Biochemist: An aspartate stands out on one of the target's helices, with the binder's CDR2 loop gathered around it. The target is a DUF4168 domain-containing protein from Chlamydiia, possibly just one domain: MSDVGGVGGSQPEYSPEEIRGYKKDYEKGFDLFQRAFHAYNQPKVEEHKKEQLKKVMHEALNIMNETASIALKKDKLADEERLSNDYAAFVQNPTEENQKKVQSDLESLK

The starting binder is a nanobody, numbered sequentially along its chain: QVQLQESGGGLVQPGGSLRLSCAASGTTFSFHLVGWYRQAPGKERELVASISFLGSIDYAESVEGRFTISRDNVKNTLYLQMNSLKPEDTAMYYCRDAKTQSWGQGTQVTVSS

Predicted structure:
């Protein structure tokens, strides 16, 4: 029997309760981001409100990014990274195309 | 260097109350899931309570309704309010920061008539 993985136990180990806590925080961040993104993109939103919503989206995404490696399965981590990149592009240049990319990323993470 | 320091343990009669504190240095609790574990002589270390950064809480069944976990992210401090203490709560209580995989040195709680 190969010794691969036998006593190499420096790996982080999280209890089920700890994993559940990270998942709940990720889910709250995701919900907050999604709701703020929808509000930001409504017609006739005041610029001061848009700035507030950007701050909310930034904070929500920080929560998601800080919890994703524990909260998400590995095949979802690339989707999470793409959301972060597409959000940054949307903030820099809020075209309809960039908005649709963020929305598509959100749908893939549901 | 991450360090967690518990305090607030002691000797108390059944039915009494204690409040434990855990102060962190070398890290912040921002985005961290933190909690309290305990270990009685001859037993394995067990979860007492955990609290996520956004306030999601998990309690062991044996303490639910009697203990309250809370955190102060500005003061970088974790708390455990223990009410209606029973002899079965006698243990060394440890602070845990899951993100950094860190443990405190523990604070003894003894519930004895």
């Amino acid at each position: 029997m190969s010794d691969v993985g036998g006593v190499g136990g420096s790996q982080p180990e999280y209890s089920p309760e700890e994993i559940r806590g990270y998942k709940k925080d990720y889910e709250k961040g995701f919900d907050l981001f999604q709701r703020a993104f929808h509000a930001y993109n409504q017609p006739k939103v005041e610029e001061h409100k848009k700035e507030q919503l950007k701050k909310v989206m930034h904070e929500a995404l920080n929560i998601m990014n800080e919890t994703a490696s524990i909260a998400l399965k590995k095949d979802k981590l690339a989707d999470e990274e793409r959301l972060s990149n597409d959000y940054a592009a949307f903030v820099q240049n809020p075209t309809e195309e960039n908005q649709k990319k963020v929305q598509s990323d959100l749908e893939s993470l549901k | 260097q991450v360090q967690l320091q518990e305090s607030g343990g002691g000797l108390v009669q059944p039915g009494g109350s204690l409040r434990l504190s855990c102060a962190a240095s070398g890290t912040t609790f921002s985005f961290h899931l933190v909690g309290w574990y305990r270990q009685a002589p001859g037993k394995e270390r067990e979860l007492v309570a955990s609290i996520s950064f956004l306030g999601s809480i998990d309690y062991a069944e044996s303490v639910e309704g009697r203990f309250t976990i809370s955190r102060d992210n500005v003061k970088n401090t974790l708390y455990l309010q223990m009410n209606s203490l029973k002899p079965e709560d006698t243990a060394m209580y440890y602070c845990r920061d899951a993100k950094t995989q860190s443990w405190g040195q523990g604070t003894q709680v003894t519930v004895s008539s």

Structural biologist: That is the target's Asp25, in a largely helical site rich in charged residues. All the structures and binding effects here are computed, not measured, and may be mistaken.

Biochemist: Does S52D+S56E+D58V do anything to binding at all?

Structural biologist: Yes, it is predicted to weaken it greatly, leaving no reliable docking arrangement. In the starting binder, Ser52 hydrogen-bonds to the target's Asp25, Ser56 to Lys28, and Asp58 forms a salt bridge with Arg20. An acid facing Asp25 could repel it, and valine cannot pair with arginine, but these effects aren't separated.

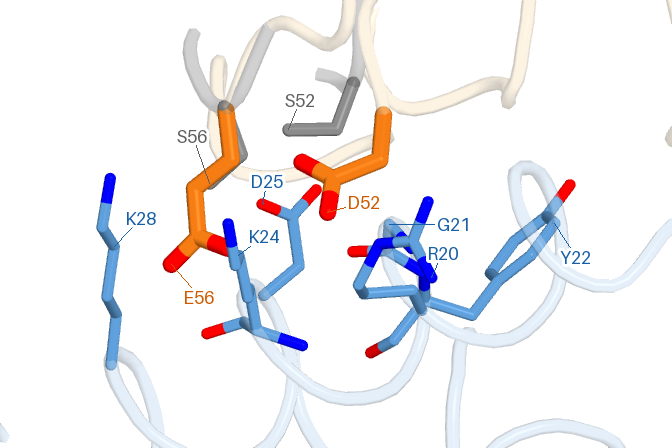
S56E and S52D, overlaid on the earlier pose near the target's Asp25 and Lys28, with old side chains gray, new ones orange and target residues blue. Only one of the repeated predictions is pictured each time, with dashes for its possible hydrogen bonds; the text goes by what most predictions agree on, which may be fewer bonds.

Biochemist: Does L33I+S52K+D58Y make a better or a worse binder?

Structural biologist: A far worse one, by prediction, with no settled pose. The binder's Leu33, in CDR1, lies against the target's Glu18, Gly21 and Tyr22. Isoleucine branches closer to the backbone, lysine may be too long for Ser52's place, and tyrosine lacks the charge to pair with Arg20. Any of these could matter.

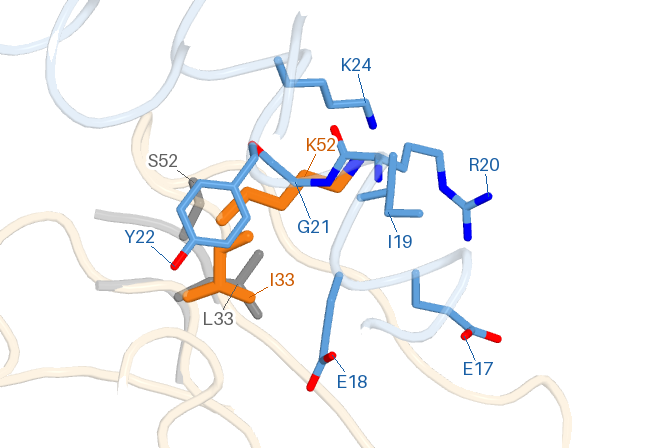
L33I and S52K, overlaid on the earlier pose near the target's Glu18, Gly21 and Tyr22.

Biochemist: If the K99G variant were built, would it beat the best design so far?

Structural biologist: Probably not; it should fall far short. Lys99, in CDR3, makes a salt bridge with the target's Glu66 and a hydrogen bond to its backbone. With glycine, no dependable pose emerges, suggesting that the starting design relies on that link or on a less flexible loop.

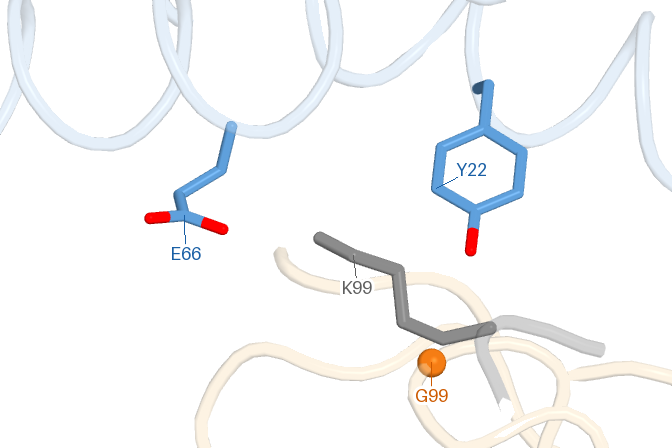
K99G, with the target's Tyr22 and Glu66.

Biochemist: Is the F31N+F53E+A98H variant a weaker or stronger partner?

Structural biologist: Much weaker, the prediction says, and its placement is uncertain. The binder's Phe31 rests on the target's Asn62, Ile63 and Glu66, Phe53 bonds through its backbone to Asp25, and Ala98 nestles against Tyr14 and Glu18. Lost aromatic surface, added negative charge and crowding by histidine are all plausible causes.

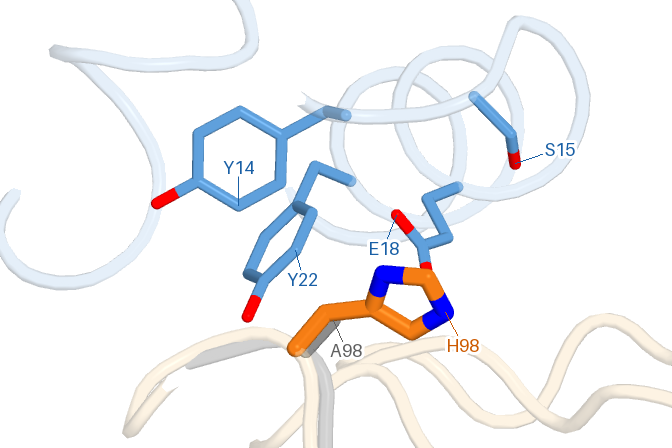
A98H, overlaid on the earlier pose beside the target's Tyr14 and Glu18.

Biochemist: Tell me whether S52L leaves binding better or worse.

Structural biologist: Far worse in the model, which finds no convincing pose. Leucine cannot make serine's hydrogen bond to the target's Asp25, and it needs more room. Since this mutation comes alone, I infer that the position suits a small hydrogen-bond donor.

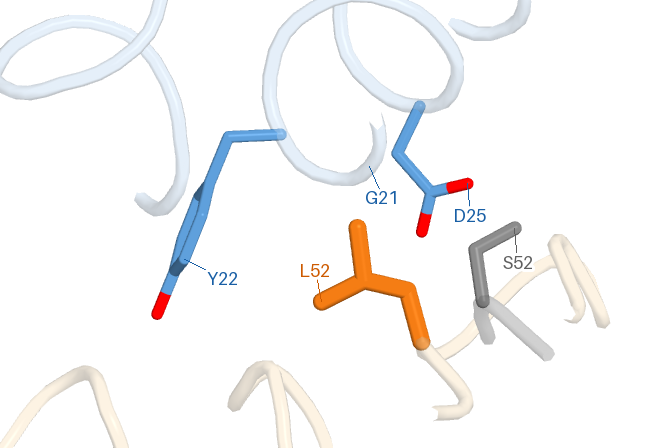
S52L, with the target's Gly21, Tyr22 and Asp25.

Biochemist: Is binding worse or better with S30K+D58E+R96K?

Structural biologist: Predicted to be far better, so this becomes the best design so far. The binder's Glu58 keeps the salt bridge to the target's Arg20, while the close approach of like charges between Asp58 and the target's Glu17 disappears. Lys96 still pairs with Glu18, though it loses arginine's hydrogen bond to the Glu13 backbone. Lys30 just grazes Glu59, where serine had no lasting contact, and the framework's Tyr37 gains a hydrogen bond to Glu17. Better charge placement may explain the gain, but no single mutation can claim it.

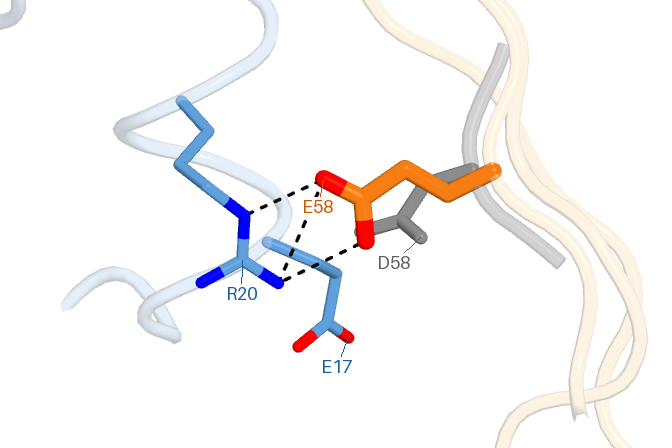
D58E, with the target's Glu17 and Arg20.

Biochemist: Does F31W+L54F+K99E change binding at all?

Structural biologist: Yes, the computed binding is much weaker, with no trustworthy pose. The binder's Leu54 fits against the target's Asp25, Lys28 and Ile63, and Phe31 also touches Ile63. Enlarging both could crowd that patch, while Glu99 puts an acid where lysine paired with the target's Glu66.

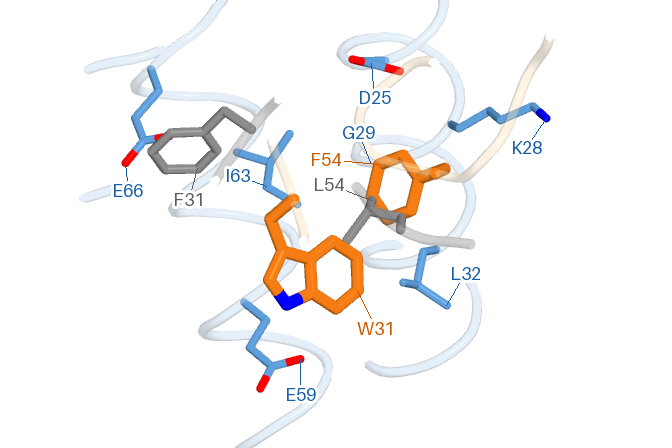
L54F and F31W, with the target's Asp25, Lys28, Ile63 and Glu66.

Biochemist: Would you judge S52D+E58S a better or a worse binder?

Structural biologist: A much worse one, as modelled, and it doesn't dock convincingly. The binder's Ser52 sits against the target's Gly21 while bonding to Asp25, so aspartate again brings like charges together. Serine at 58 also gives up the charge that pairs with Arg20.

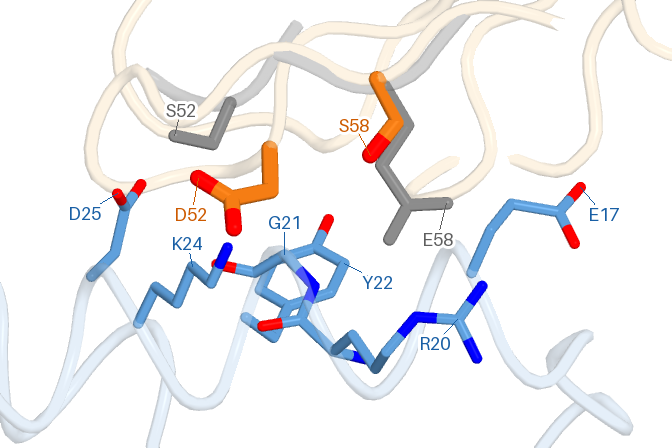
S52D and E58S, overlaid on the earlier pose near the target's Arg20, Gly21 and Asp25.

Biochemist: Would an E58L+Q101E variant outdo the best design so far?

Structural biologist: Probably not; it is expected to trail badly, and no clear pose forms. Leucine cannot replace the salt bridge to the target's Arg20. The binder's Gln101, in CDR3, lies on the target's Pro12, and an acid there might be unwelcome beside Glu13. Either could be responsible.

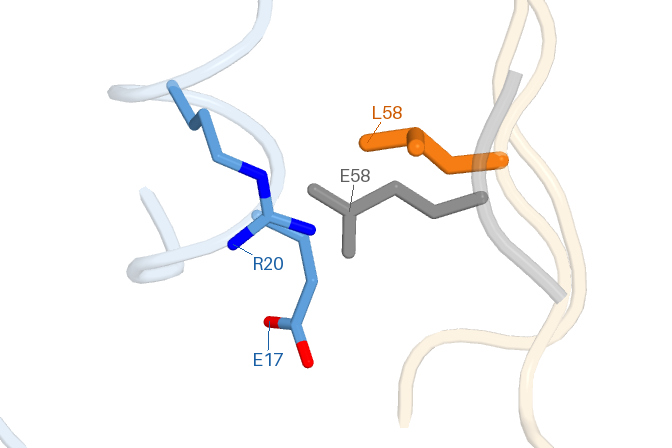
E58L, with the target's Glu17 and Arg20.

Biochemist: Is S50E+Q101Y a weaker or stronger partner for the target?

Structural biologist: Far weaker, it appears from the prediction, with the docking unresolved. The binder's Ser50, in CDR2, has no persistent target contact, so lost contacts explain nothing there. Glutamate may bring unwanted charge toward an acidic surface, or tyrosine may fit poorly against the target's Pro12.

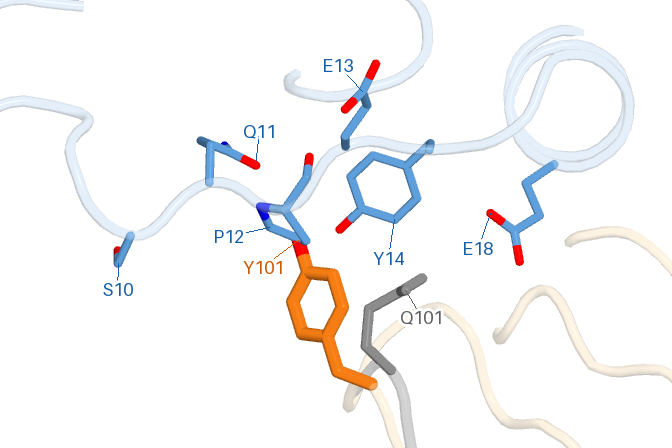
Q101Y, overlaid on the earlier pose near the target's Pro12, Glu13 and Tyr14.

Biochemist: Tell me how F31R compares with the best design so far.

Structural biologist: Its predicted binding is far worse. Phenylalanine covers the target's Asn62, Ile63 and Glu66, whereas arginine holds no stable contact despite the nearby acids. The binder also loses Tyr37's bond to Glu17 and Ser56's packing against Lys24. This patch seems to reward a flat, nonpolar side chain more than an opposite charge.

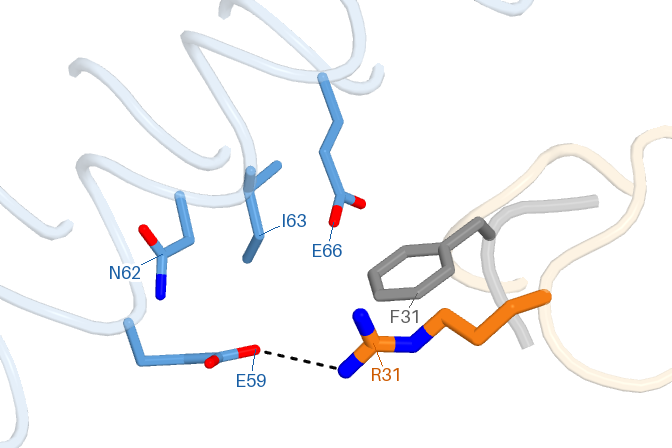
F31R, with the target's Glu59, Asn62, Ile63 and Glu66.

Biochemist: Is binding worse or better with L33F?

Structural biologist: Much worse, according to the model. Phenylalanine still touches the target's Glu18 and Tyr22, but loses leucine's Gly21 contact and the backbone hydrogen bond to Tyr22. The binder's Phe31 comes away from Asn62, Ile63 and Glu66. Its Phe53 gains packing on Asp25 and Glu66, and Tyr37 a bond to Glu18, evidently without compensating. The larger ring may push CDR1 out of position.

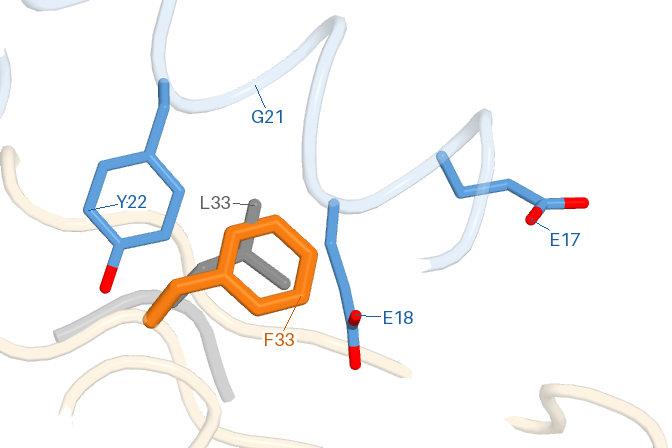
L33F, with the target's Glu18, Gly21 and Tyr22.

Biochemist: Does F31L+L54R have any effect on binding?

Structural biologist: Yes, a large predicted loss, with no credible pose. Both binder positions normally touch the target's Ile63. Leucine offers less surface than Phe31, and arginine at 54 brings positive charge near Lys28, even if Asp25 might attract it. Their separate effects remain unknown.

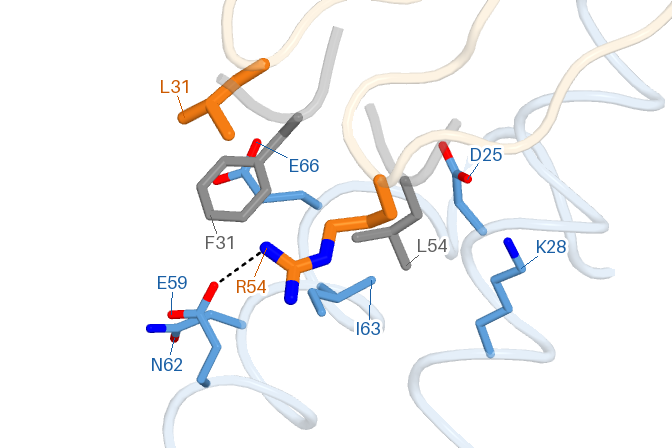
L54R and F31L, with the target's Asp25, Lys28, Asn62 and Ile63.

Biochemist: Does F53Y+K99G give a better or a worse binder?

Structural biologist: A better one, by prediction, and it becomes the best design so far. The binder's Tyr53 retains the backbone hydrogen bond to the target's Asp25 and adds packing against Ile63. Gly99 gives up the links to Glu66 and merely brushes Tyr22. K99G alone was very damaging in the starting design, so its effect seems to depend on context. Tyr53 or the mutations already carried forward may make the lysine dispensable.

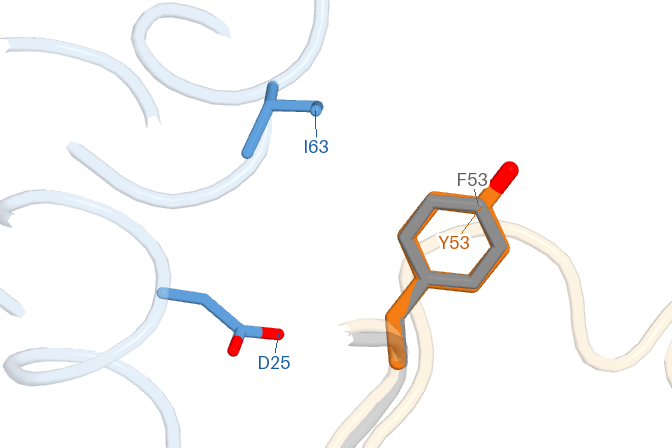
F53Y, with the target's Asp25 and Ile63.

Biochemist: If built, would Y53F+E58D+G99K beat the best design so far?

Structural biologist: Probably not; it is predicted to fall short. The binder's Lys99 regains its salt bridge with the target's Glu66, and Asp58 still pairs with Arg20, but Phe53 loses the Ile63 contact. Restoring that salt bridge isn't enough in this combination; the lost packing or the shorter acid could be the cost.

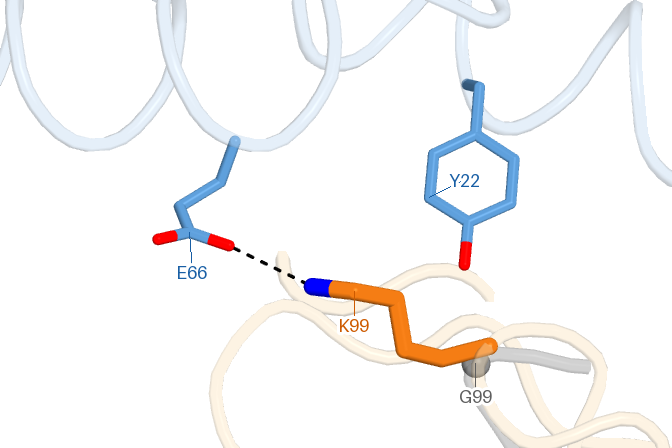
G99K, with the target's Tyr22 and Glu66.

Biochemist: Is the L33H variant a weaker or stronger partner?

Structural biologist: Stronger, the model suggests, so it is carried forward. Histidine keeps leucine's packing on the target's Glu18 and Tyr22 and the backbone hydrogen bond to Tyr22, though not the Gly21 contact. The contacts alone don't explain the gain. Its ring is smaller and more polar than phenylalanine's, so it may suit the neighboring glutamate without displacing the loop.

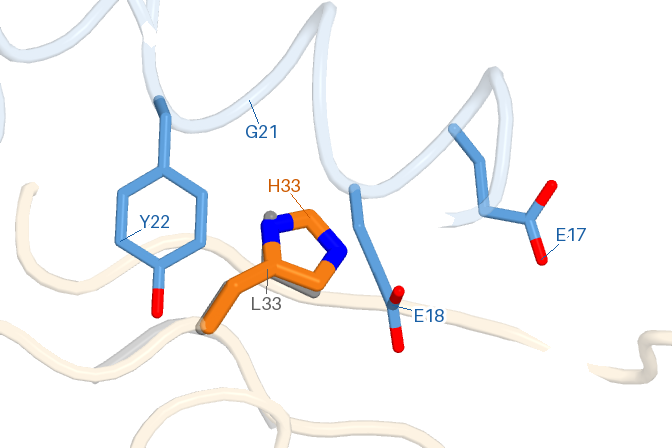
L33H, with the target's Glu18, Gly21 and Tyr22.

Biochemist: Which design is best overall?

Structural biologist: That one, carrying S30K+L33H+F53Y+D58E+R96K+K99G. It is predicted to bind far better than the starting design, with a confidently modelled interface. Its sequence is: QVQLQESGGGLVQPGGSLRLSCAASGTTFKFHHVGWYRQAPGKERELVASISYLGSIEYAESVEGRFTISRDNVKNTLYLQMNSLKPEDTAMYYCKDAGTQSWGQGTQVTVSS

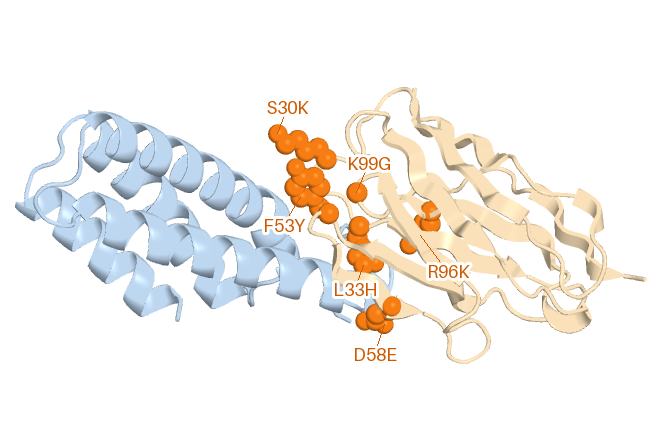
The whole final complex, with the target pale blue, the binder pale orange and side chains that differ from the start as orange spheres.

Biochemist: So what does this target want from a binder?

Structural biologist: The predictions favor a close-fitting CDR2 around the target's Asp25: a small donor like Ser52, backbone hydrogen bonds from Tyr53 and Leu54, and Ser56 reaching Lys28. The binder's Phe31, Tyr53 and Leu54 supply nonpolar surface against the target's Ile63, and a compact ring, His33, suits Glu18 and Tyr22.

They also favor an acid at binder position 58 for the target's Arg20 and a base at 96 for Glu18. Glutamate and lysine serve best there, although they arrived together. The binder's Tyr37 and Leu47 meet the target's Glu17, while Ala98 and Gln101 lie along the loop from Pro12 to Tyr14.

The clearest things to avoid in the binder are leucine at 52, arginine at 31 and phenylalanine at 33, each predicted to be very costly alone. Charge at 52, larger residues at 54 and loss of the acid at 58 look unfavorable too, though only in combinations. Removing Lys99 is favored only alongside other mutations, Tyr53 among them.